Student: Which surface of the target, a TorD family chaperone from Aquificaceae, does this minibinder cover?

Target: MEEGIKGIAFFYNTFSELFLTKDYYYLNQLCENMTTSDYSEHALRILEHINSRRLPAELDFIDEVSLLERDYREVDKNQLIMSYEHLGYRLEEGYEPDHIGIELKFLALLCVEEDITKAYINQYRFIHNRLSWLRHLEDALKGKGLMALKDCLSFLTSFLRDHKAFLMKQLRIEPSH

Starting binder: SSEFEIIWKFLKLKLNLILVPANETKEEVKEAKKEIKKEEKELRRERKKLASKVFAHFKKFFLGFQ

Predicted complex (target, then binder):
């Protein structure tokens, strides 16, 4: 299995842990390693929020913003559950299928599917169709003054944009003229 | 490498506690939760080094999106 694809899975699980469990431990490690990459501006900004304790403080107030897709646009919850089941997974009791953290864990699993072509198609569709609501979450975080969490989400959405662009190239999907 | 494969197996096990493979029974999930708790306890003292190694190892991959 390609080593780089597993790195993408670790990336998405890092943000999943942040939003599902308020655990920013892996986010800290991710950002420390990304200061010498094209994402260095994102990484340095988030490290500042961690070191200044703005991020931990904001995590105490994260419940003031919904992390469920259904609160930003219409979601057929049963269809989403069936999408997980179609790909061979059932959601454990106690989790919401449209929570950003659950959607990110599913994307991480899609990144490590052994059929590369099927994996790329499923990743693209999920990012394009299912995760496009995250811009509304970013606006909601900003509106509540949760700027450190907004910056974390901004890193995630920047990476998702690059990942989608990579998938479009691999699948020969044309962007707009 | 074997170190990478150990880290990968751990991530996959954690993901599969929440998004469970459909062919796993409740007993298999219970056993997997026990194994994860044992490994997680051992790994907690090492997880900072582990996470750092993982992301340092994969930094070049993120550049490949360009």
């Amino acid at each position: 299995m390609e080593e780089g694809i597993k790195g993408i899975a670790f990336f998405y699980n890092t943000f999943s842990e942040l939003f599902l469990t308020k655990d920013y431990y892996y986010l800290n490690q991710l950002c420390e390693n990304m200061t010498t990459s094209d994402y260095s501006e994102h990484a340095l900004r988030i490290l500042e929020h961690i070191n200044s304790r703005r991020l931990p403080a904001e995590l105490d107030f994260i419940d003031e913003v919904s992390l469920l897709e259904r609160d930003y646009r219409e979601v057929d919850k049963n269809q989403l559950i069936m999408s997980y089941e179609h790909l061979g997974y059932r959601l454990e009791e106690g989790y919401e299928p449209d929570h950003i953290g659950i959607e990110l864990k599913f994307l991480a699993l899609l990144c490590v599917e052994e059929d590369i072509t099927k994996a790329y198609i499923n990743q693209y569709r999920f990012i394009h169709n299912r995760l496009s609501w995250l811009r509304h979450l970013e606006d909601a975080l900003k509106g509540k003054g949760l700027m450190a969490l907004k910056d974390c989400l901004s890193f995630l959405t920047s990476f998702l944009r690059d990942h989608k662009a990579f998938l479009m190239k691999q699948l020969r999907i044309e962007p707009s003229h | 490498s074997s170190e990478f494969e150990i880290i990968w197996k751990f991530l996959k096990l954690k993901l599969n506690l929440i998004l469970v493979p459909a062919n796993e029974t409740k007993e298999e999930v219970k056993e997997a939760k026990k194994e994860i708790k044992k490994e997680e306890k051992e790994l907690r003292r090492e997880r900072k080094k582990l996470a750092s190694k993982v992301f340092a190892h994969f930094k070049k991959f993120f550049l490949g999106f360009q």

Tutor: Mostly helices, plus a short strand at target residues 89–91. The binder lays two helices across this surface and pairs its own strand with the target's. All structures and binding outcomes here are computational estimates, and none has been measured.

Student: What happens with Leu15→Asp/Ile18→Asp/Val20→Trp/Phe55→Ser in the binder?

Tutor: This is expected to hurt badly, leaving no reliable pose. Binder Leu15 originally touches target Ala108 and Leu109, Ile18 meets target Tyr95, and Phe55 meets target Phe10 and Leu30. Polar replacements probably suit those greasy patches poorly.

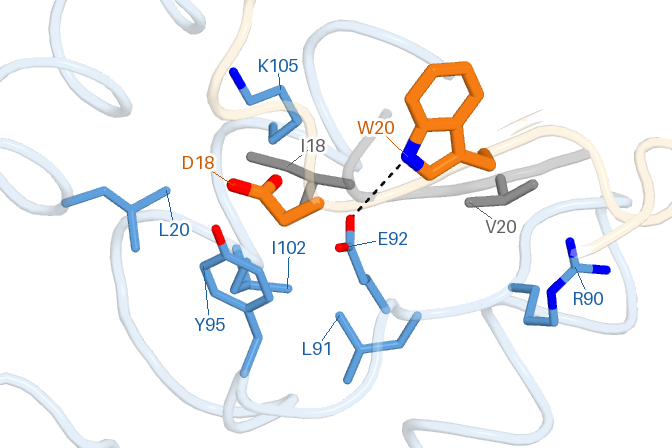
Ile18→Asp/Val20→Trp near target Arg90, Glu92 and Tyr95, with old side chains gray, new ones orange and target residues blue. These views use one predicted model apiece and draw its polar contacts as dashes; a bond that most other predictions lack is treated as absent in the text.

Student: And Glu5→Leu/Leu17→Phe/Phe55→Glu/Gln66→Arg?

Tutor: It is expected to hurt, and the binder's placement becomes uncertain. Leucine cannot keep Glu5's salt bridge to target Lys6, and glutamate brings charge to Phe55's largely nonpolar site. Either could matter.

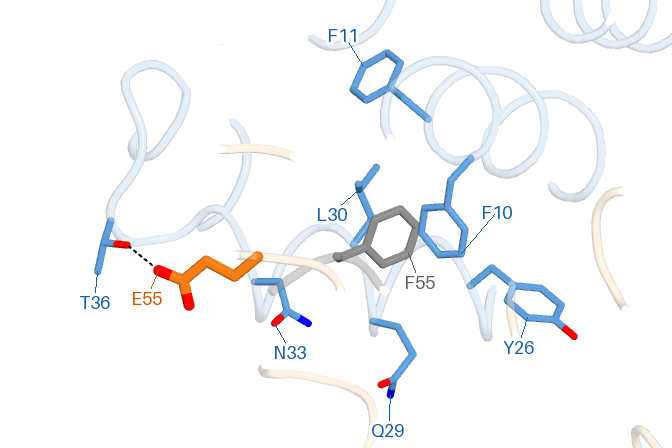
Phe55→Glu near target Phe10, Leu30 and Asn33.

Student: What about Trp8→Ser/Lys48→Ser/His57→Lys/Phe58→Arg?

Tutor: These should hurt too, with no dependable pose. Serine cannot match Trp8's coverage of target Lys6 and Val112, and arginine may fit poorly where Phe58 lies against target Gly7.

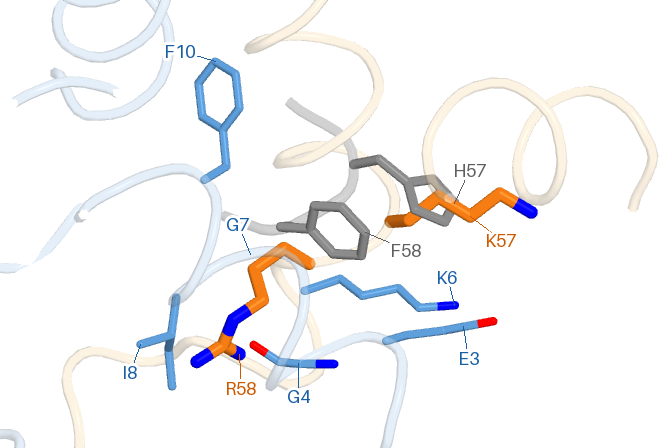
Phe58→Arg/His57→Lys near target Glu3, Lys6 and Gly7.

Student: Leu19→Ile/Val29→Leu/Lys33→Ala/Gln66→Glu?

Tutor: The design is expected to hurt binding, and its pose is unresolved. Binder Leu19 sits in a pocket lined by target Tyr84, Tyr89, Leu91, Phe106 and Leu109, where isoleucine's branching may fit differently. Alanine also forfeits Lys33's salt bridge to target Glu92.

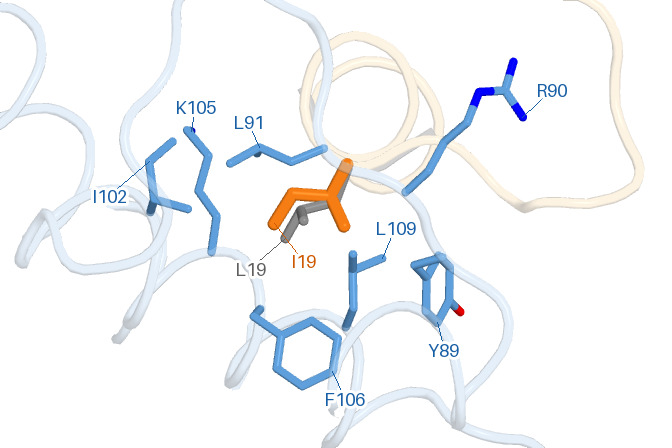
Leu19→Ile near target Tyr89, Leu91 and Phe106.

Student: How does Leu11→Phe/Leu17→Phe/Arg47→Lys/Ala56→Pro fare?

Tutor: Little change is expected, so the start remains the running best. Phenylalanine keeps Leu11's contacts with target Ala9, Phe10 and Asn13, suggesting room for a ring. The other three new residues make no lasting contact.

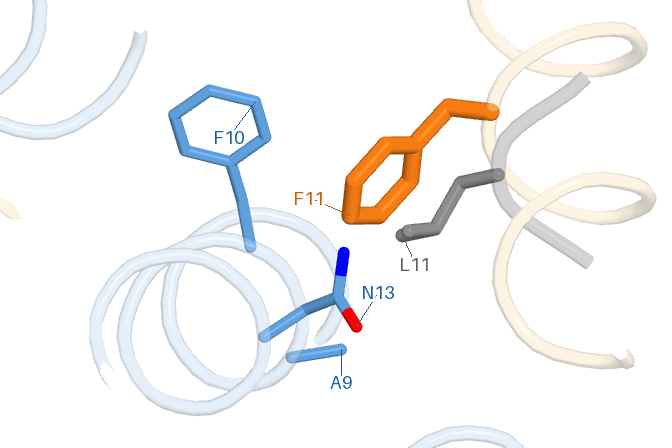
Leu11→Phe beside target Ala9, Phe10 and Asn13.

Student: Ile18→Lys/Leu19→Val/Lys49→Met/Ala51→Gly?

Tutor: Expect this to hurt; no clear pose emerges. Valine may underfill Leu19's pocket, while lysine puts a positive charge where Ile18 touches target Lys105.

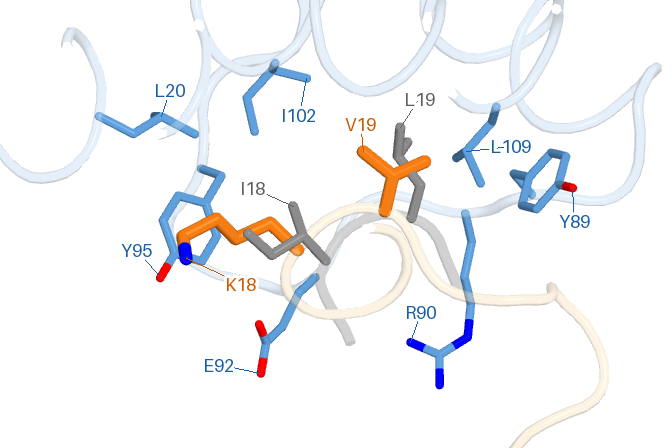
Leu19→Val/Ile18→Lys near target Tyr89, Tyr95 and Leu109.

Student: And Glu5→Asp/Leu15→Asn/Leu19→Ala/Leu63→Lys?

Tutor: That is expected to hurt greatly, again without a trustworthy pose. Binder Leu15 and Leu19 both cover target Leu109, so making one polar and the other tiny plausibly undermines a shared hydrophobic patch.

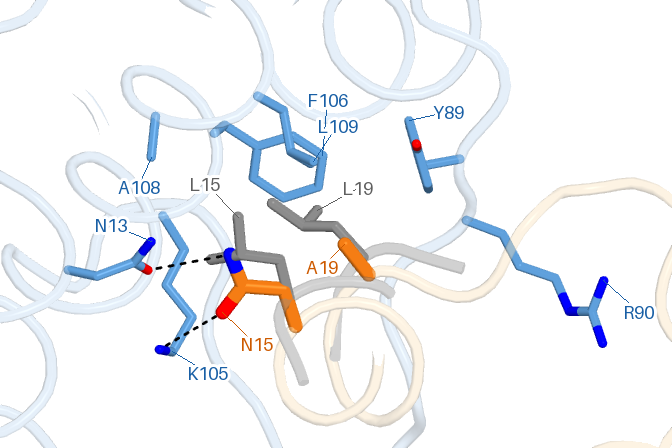
Leu19→Ala/Leu15→Asn near target Lys105, Phe106 and Leu109.

Student: What of Leu15→Tyr/Lys48→Trp/His57→Arg/Phe61→Tyr?

Tutor: They are predicted to hurt, and the pose is in doubt. Tyrosine may crowd Leu15's place against target Ala108, or bring an unwelcome hydroxyl to Phe61's contact with target Gly4 and Ile8.

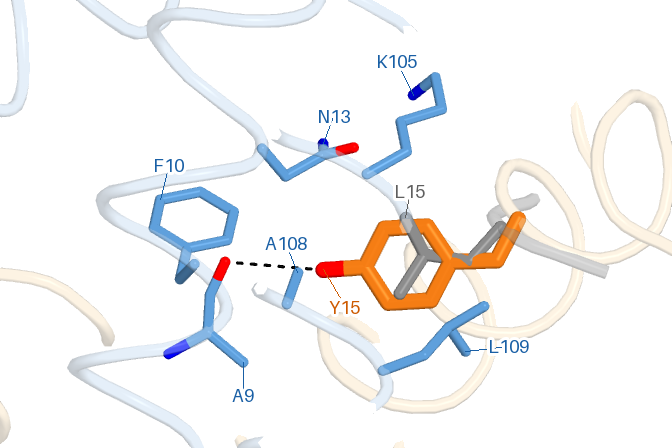
Leu15→Tyr near target Lys105, Ala108 and Leu109.

Student: Lys14→Glu/Asn16→His/Leu17→Phe/Leu19→Asn?

Tutor: This should hurt severely, with no settled pose. The first three positions only graze the target, so suspicion falls on the polar asparagine in Leu19's oily pocket.

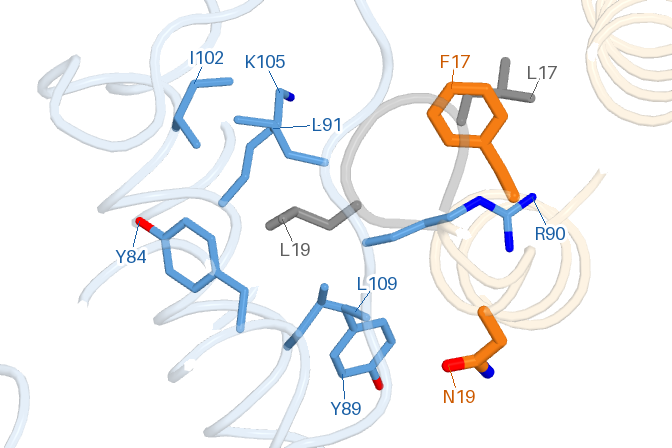
Leu19→Asn/Leu17→Phe, laid onto the earlier pose, near target Tyr84, Tyr89 and Leu91.

Student: Leu19→His/Phe62→Tyr?

Tutor: The pair is expected to hurt a great deal, and the binder cannot be placed reliably. Both add polar atoms at nonpolar sites: Leu19's pocket, and Phe62's contact with target Met34 and Phe159.

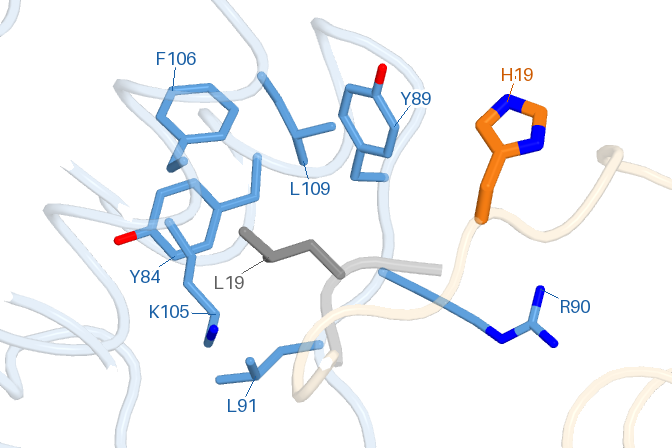
Leu19→His, laid onto the earlier pose, near target Tyr84, Leu91 and Phe106.

Student: Ile18→Val/Phe62→Leu?

Tutor: This is expected to help greatly and becomes the running best. Valine keeps Ile18's backbone hydrogen bond to target Glu92 and its packing against Tyr95 and Lys105. Leucine retains target Phe159, trading Gly7 and Met34 for Tyr39. Smaller hydrophobic groups may let the binder seat better, though the contacts don't explain so large a gain.

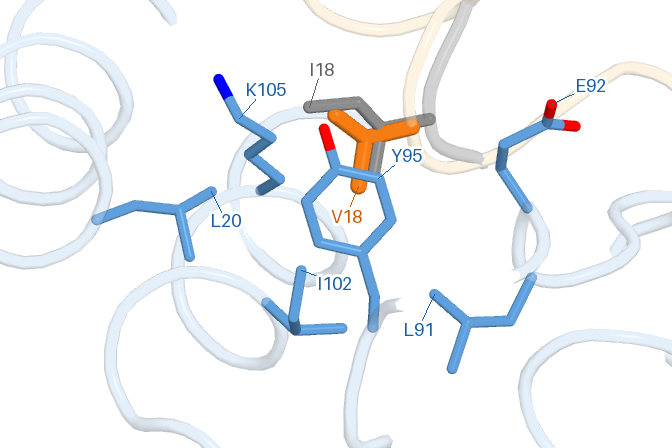
Ile18→Val near target Glu92, Tyr95 and Lys105.

Student: Building on that, Lys14→Ser/Leu15→Arg?

Tutor: It is expected to hurt badly. Binder Lys14 has a salt bridge to target Glu17 in the running best, which serine loses. Arginine abandons Leu15's contacts, including target Ala108 and Leu109, and only brushes Asp23, perhaps because its charge suits that patch poorly.

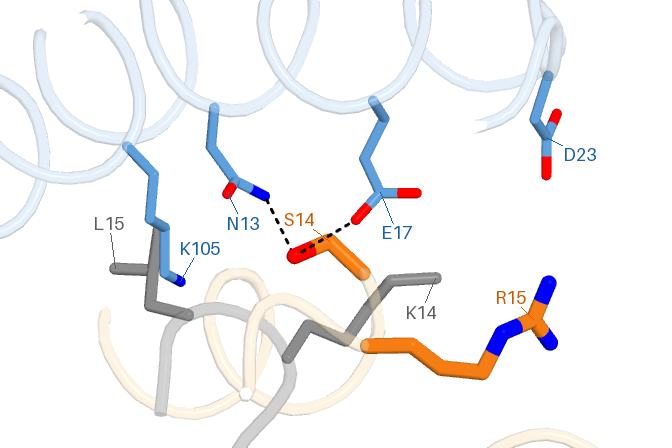
Leu15→Arg/Lys14→Ser, with the old binder laid onto the new pose, near target Asn13, Glu17, Asp23 and Lys105.

Student: Ala22→Asn/Phe58→Tyr?

Tutor: Together they should hurt. Asparagine adds a hydrogen bond to target Arg90's backbone. But Phe58, nestled among target Ile8, Phe11, Leu30, Met34 and Phe159 in the running best, loses all of those as tyrosine and shifts toward target Glu3 and Lys6. The hydroxyl may resist burial.

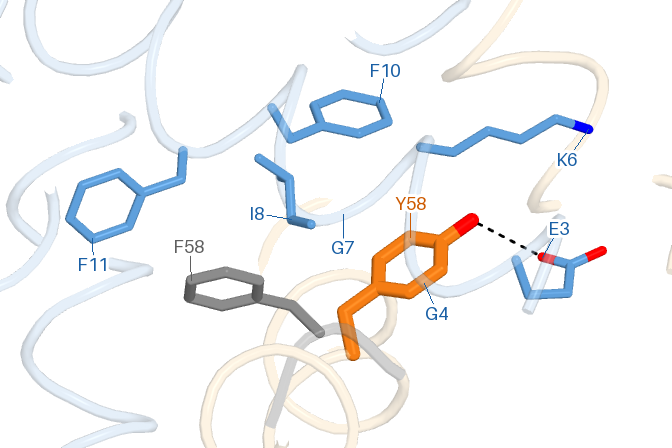
Phe58→Tyr near target Glu3, Lys6, Gly7 and Phe10.

Student: Leu11→Gln/Leu19→Trp/Arg47→Gln/Phe58→Thr?

Tutor: The set is expected to hurt. Tryptophan keeps Leu19's pocket contacts and hydrogen-bonds to target Ile102's backbone. However, Gln11 loses target Ala9 and Asn13, and Thr58 loses target Phe11, Leu30 and Phe159. Those losses may mask any benefit from the larger ring.

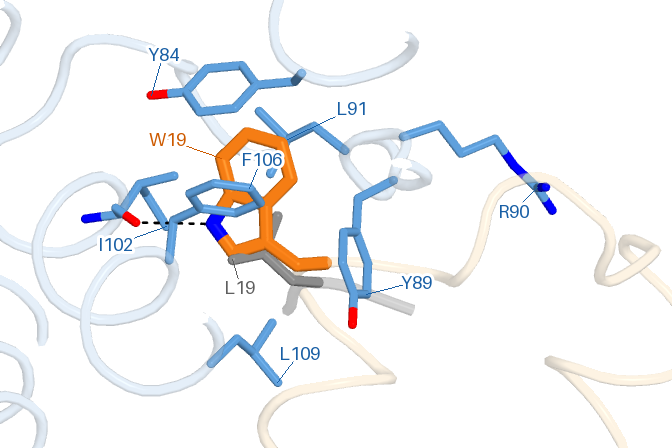
Leu19→Trp near target Tyr84, Ile102 and Phe106.

Student: Leu19→Phe/Ala22→Lys/Ala51→Leu/Ala56→Gly?

Tutor: These are expected to help, and all four enter the running best. Phe19 keeps leucine's contacts and adds target Ile102. Lys22 packs against target Glu85 and Tyr89, Leu51 gains target Phe10, and Gly56 makes no lasting contact. Fuller packing is a plausible cause, but no single mutation can be credited.

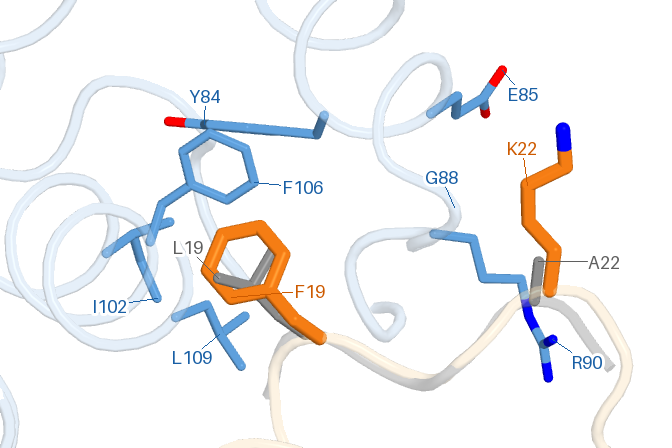
Leu19→Phe/Ala22→Lys near target Glu85, Ile102 and Phe106.

Student: Trp8→Tyr/Lys59→Met?

Tutor: Expect them to hurt. Tyrosine gains hydrogen bonds to the target's backbone but loses Trp8's packing on target Ala9 and Val112. Methionine still touches target Met34, yet cannot make Lys59's hydrogen bonds to target Asn33 and Thr36.

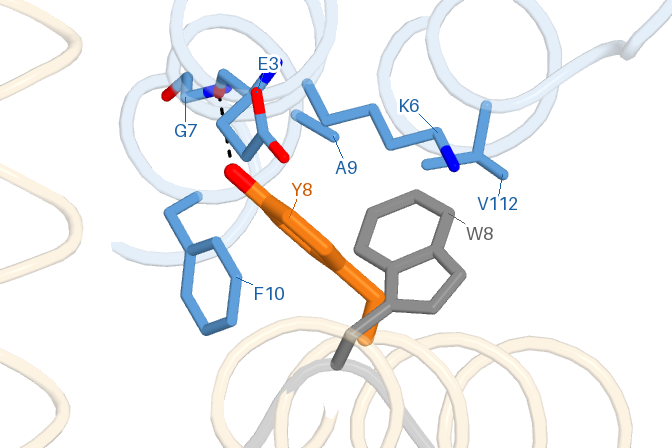
Trp8→Tyr near target Glu3, Ala9 and Val112.

Student: Phe19→Val/Lys22→Asp/Phe55→Leu/Phe65→Leu?

Tutor: This is expected to hurt severely. Val19 reaches only target Tyr89 and Leu109, leaving much of the pocket untouched. Leu55 loses target Gln29, and Leu65 loses target Asp162 and His163. Shrinking three rings probably costs more than Asp22's new hydrogen bonds to target Arg90 repay.

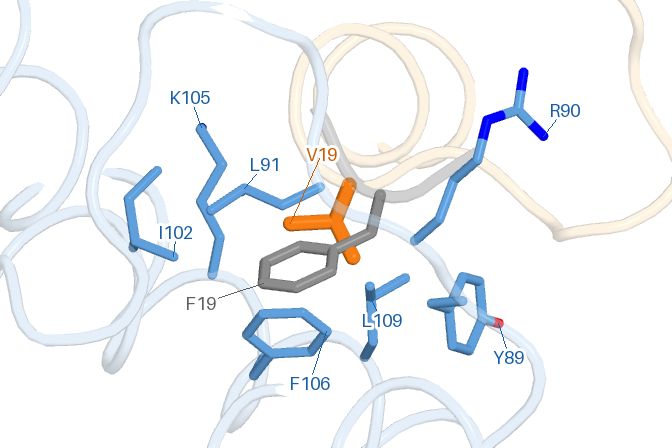
Phe19→Val near target Tyr89, Phe106 and Leu109.

Student: Which design comes out best overall?

Tutor: The one carrying Ile18→Val/Leu19→Phe/Ala22→Lys/Ala51→Leu/Ala56→Gly/Phe62→Leu, predicted to bind far better than the start, with a confidently modelled interface.

Final binder: SSEFEIIWKFLKLKLNLVFVPKNETKEEVKEAKKEIKKEEKELRRERKKLLSKVFGHFKKFLLGFQ

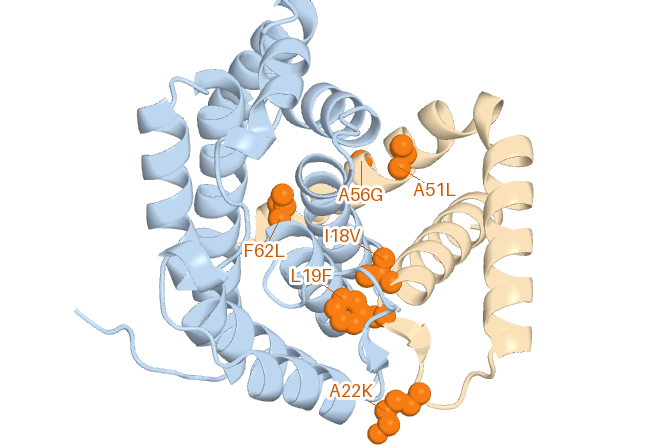
The final complex, with the target pale blue, the binder pale orange and side chains that differ from the start as orange spheres.

Student: So what does this target want?

Tutor: The predictions favor a large nonpolar residue at binder position 19, ideally phenylalanine, in the pocket around target Tyr89 and Phe106. Beside it, they favor Leu15 against target Leu109, and Val18, Val20 and Lys22 making backbone hydrogen bonds to target Glu92, Arg90 and Gly88.

They also favor Trp8, leucine or phenylalanine at binder position 11, Leu51 and Phe55 around target Phe10, then Phe58, Leu62 and Phe65 around target Phe159. Binder Lys33 and Lys59 supply polar contacts.

They disfavor small or polar residues at binder position 19, charge at 15, 18 and 55, and trading buried packing for extra hydrogen bonds. Because every design combines mutations, each individual preference remains an inference.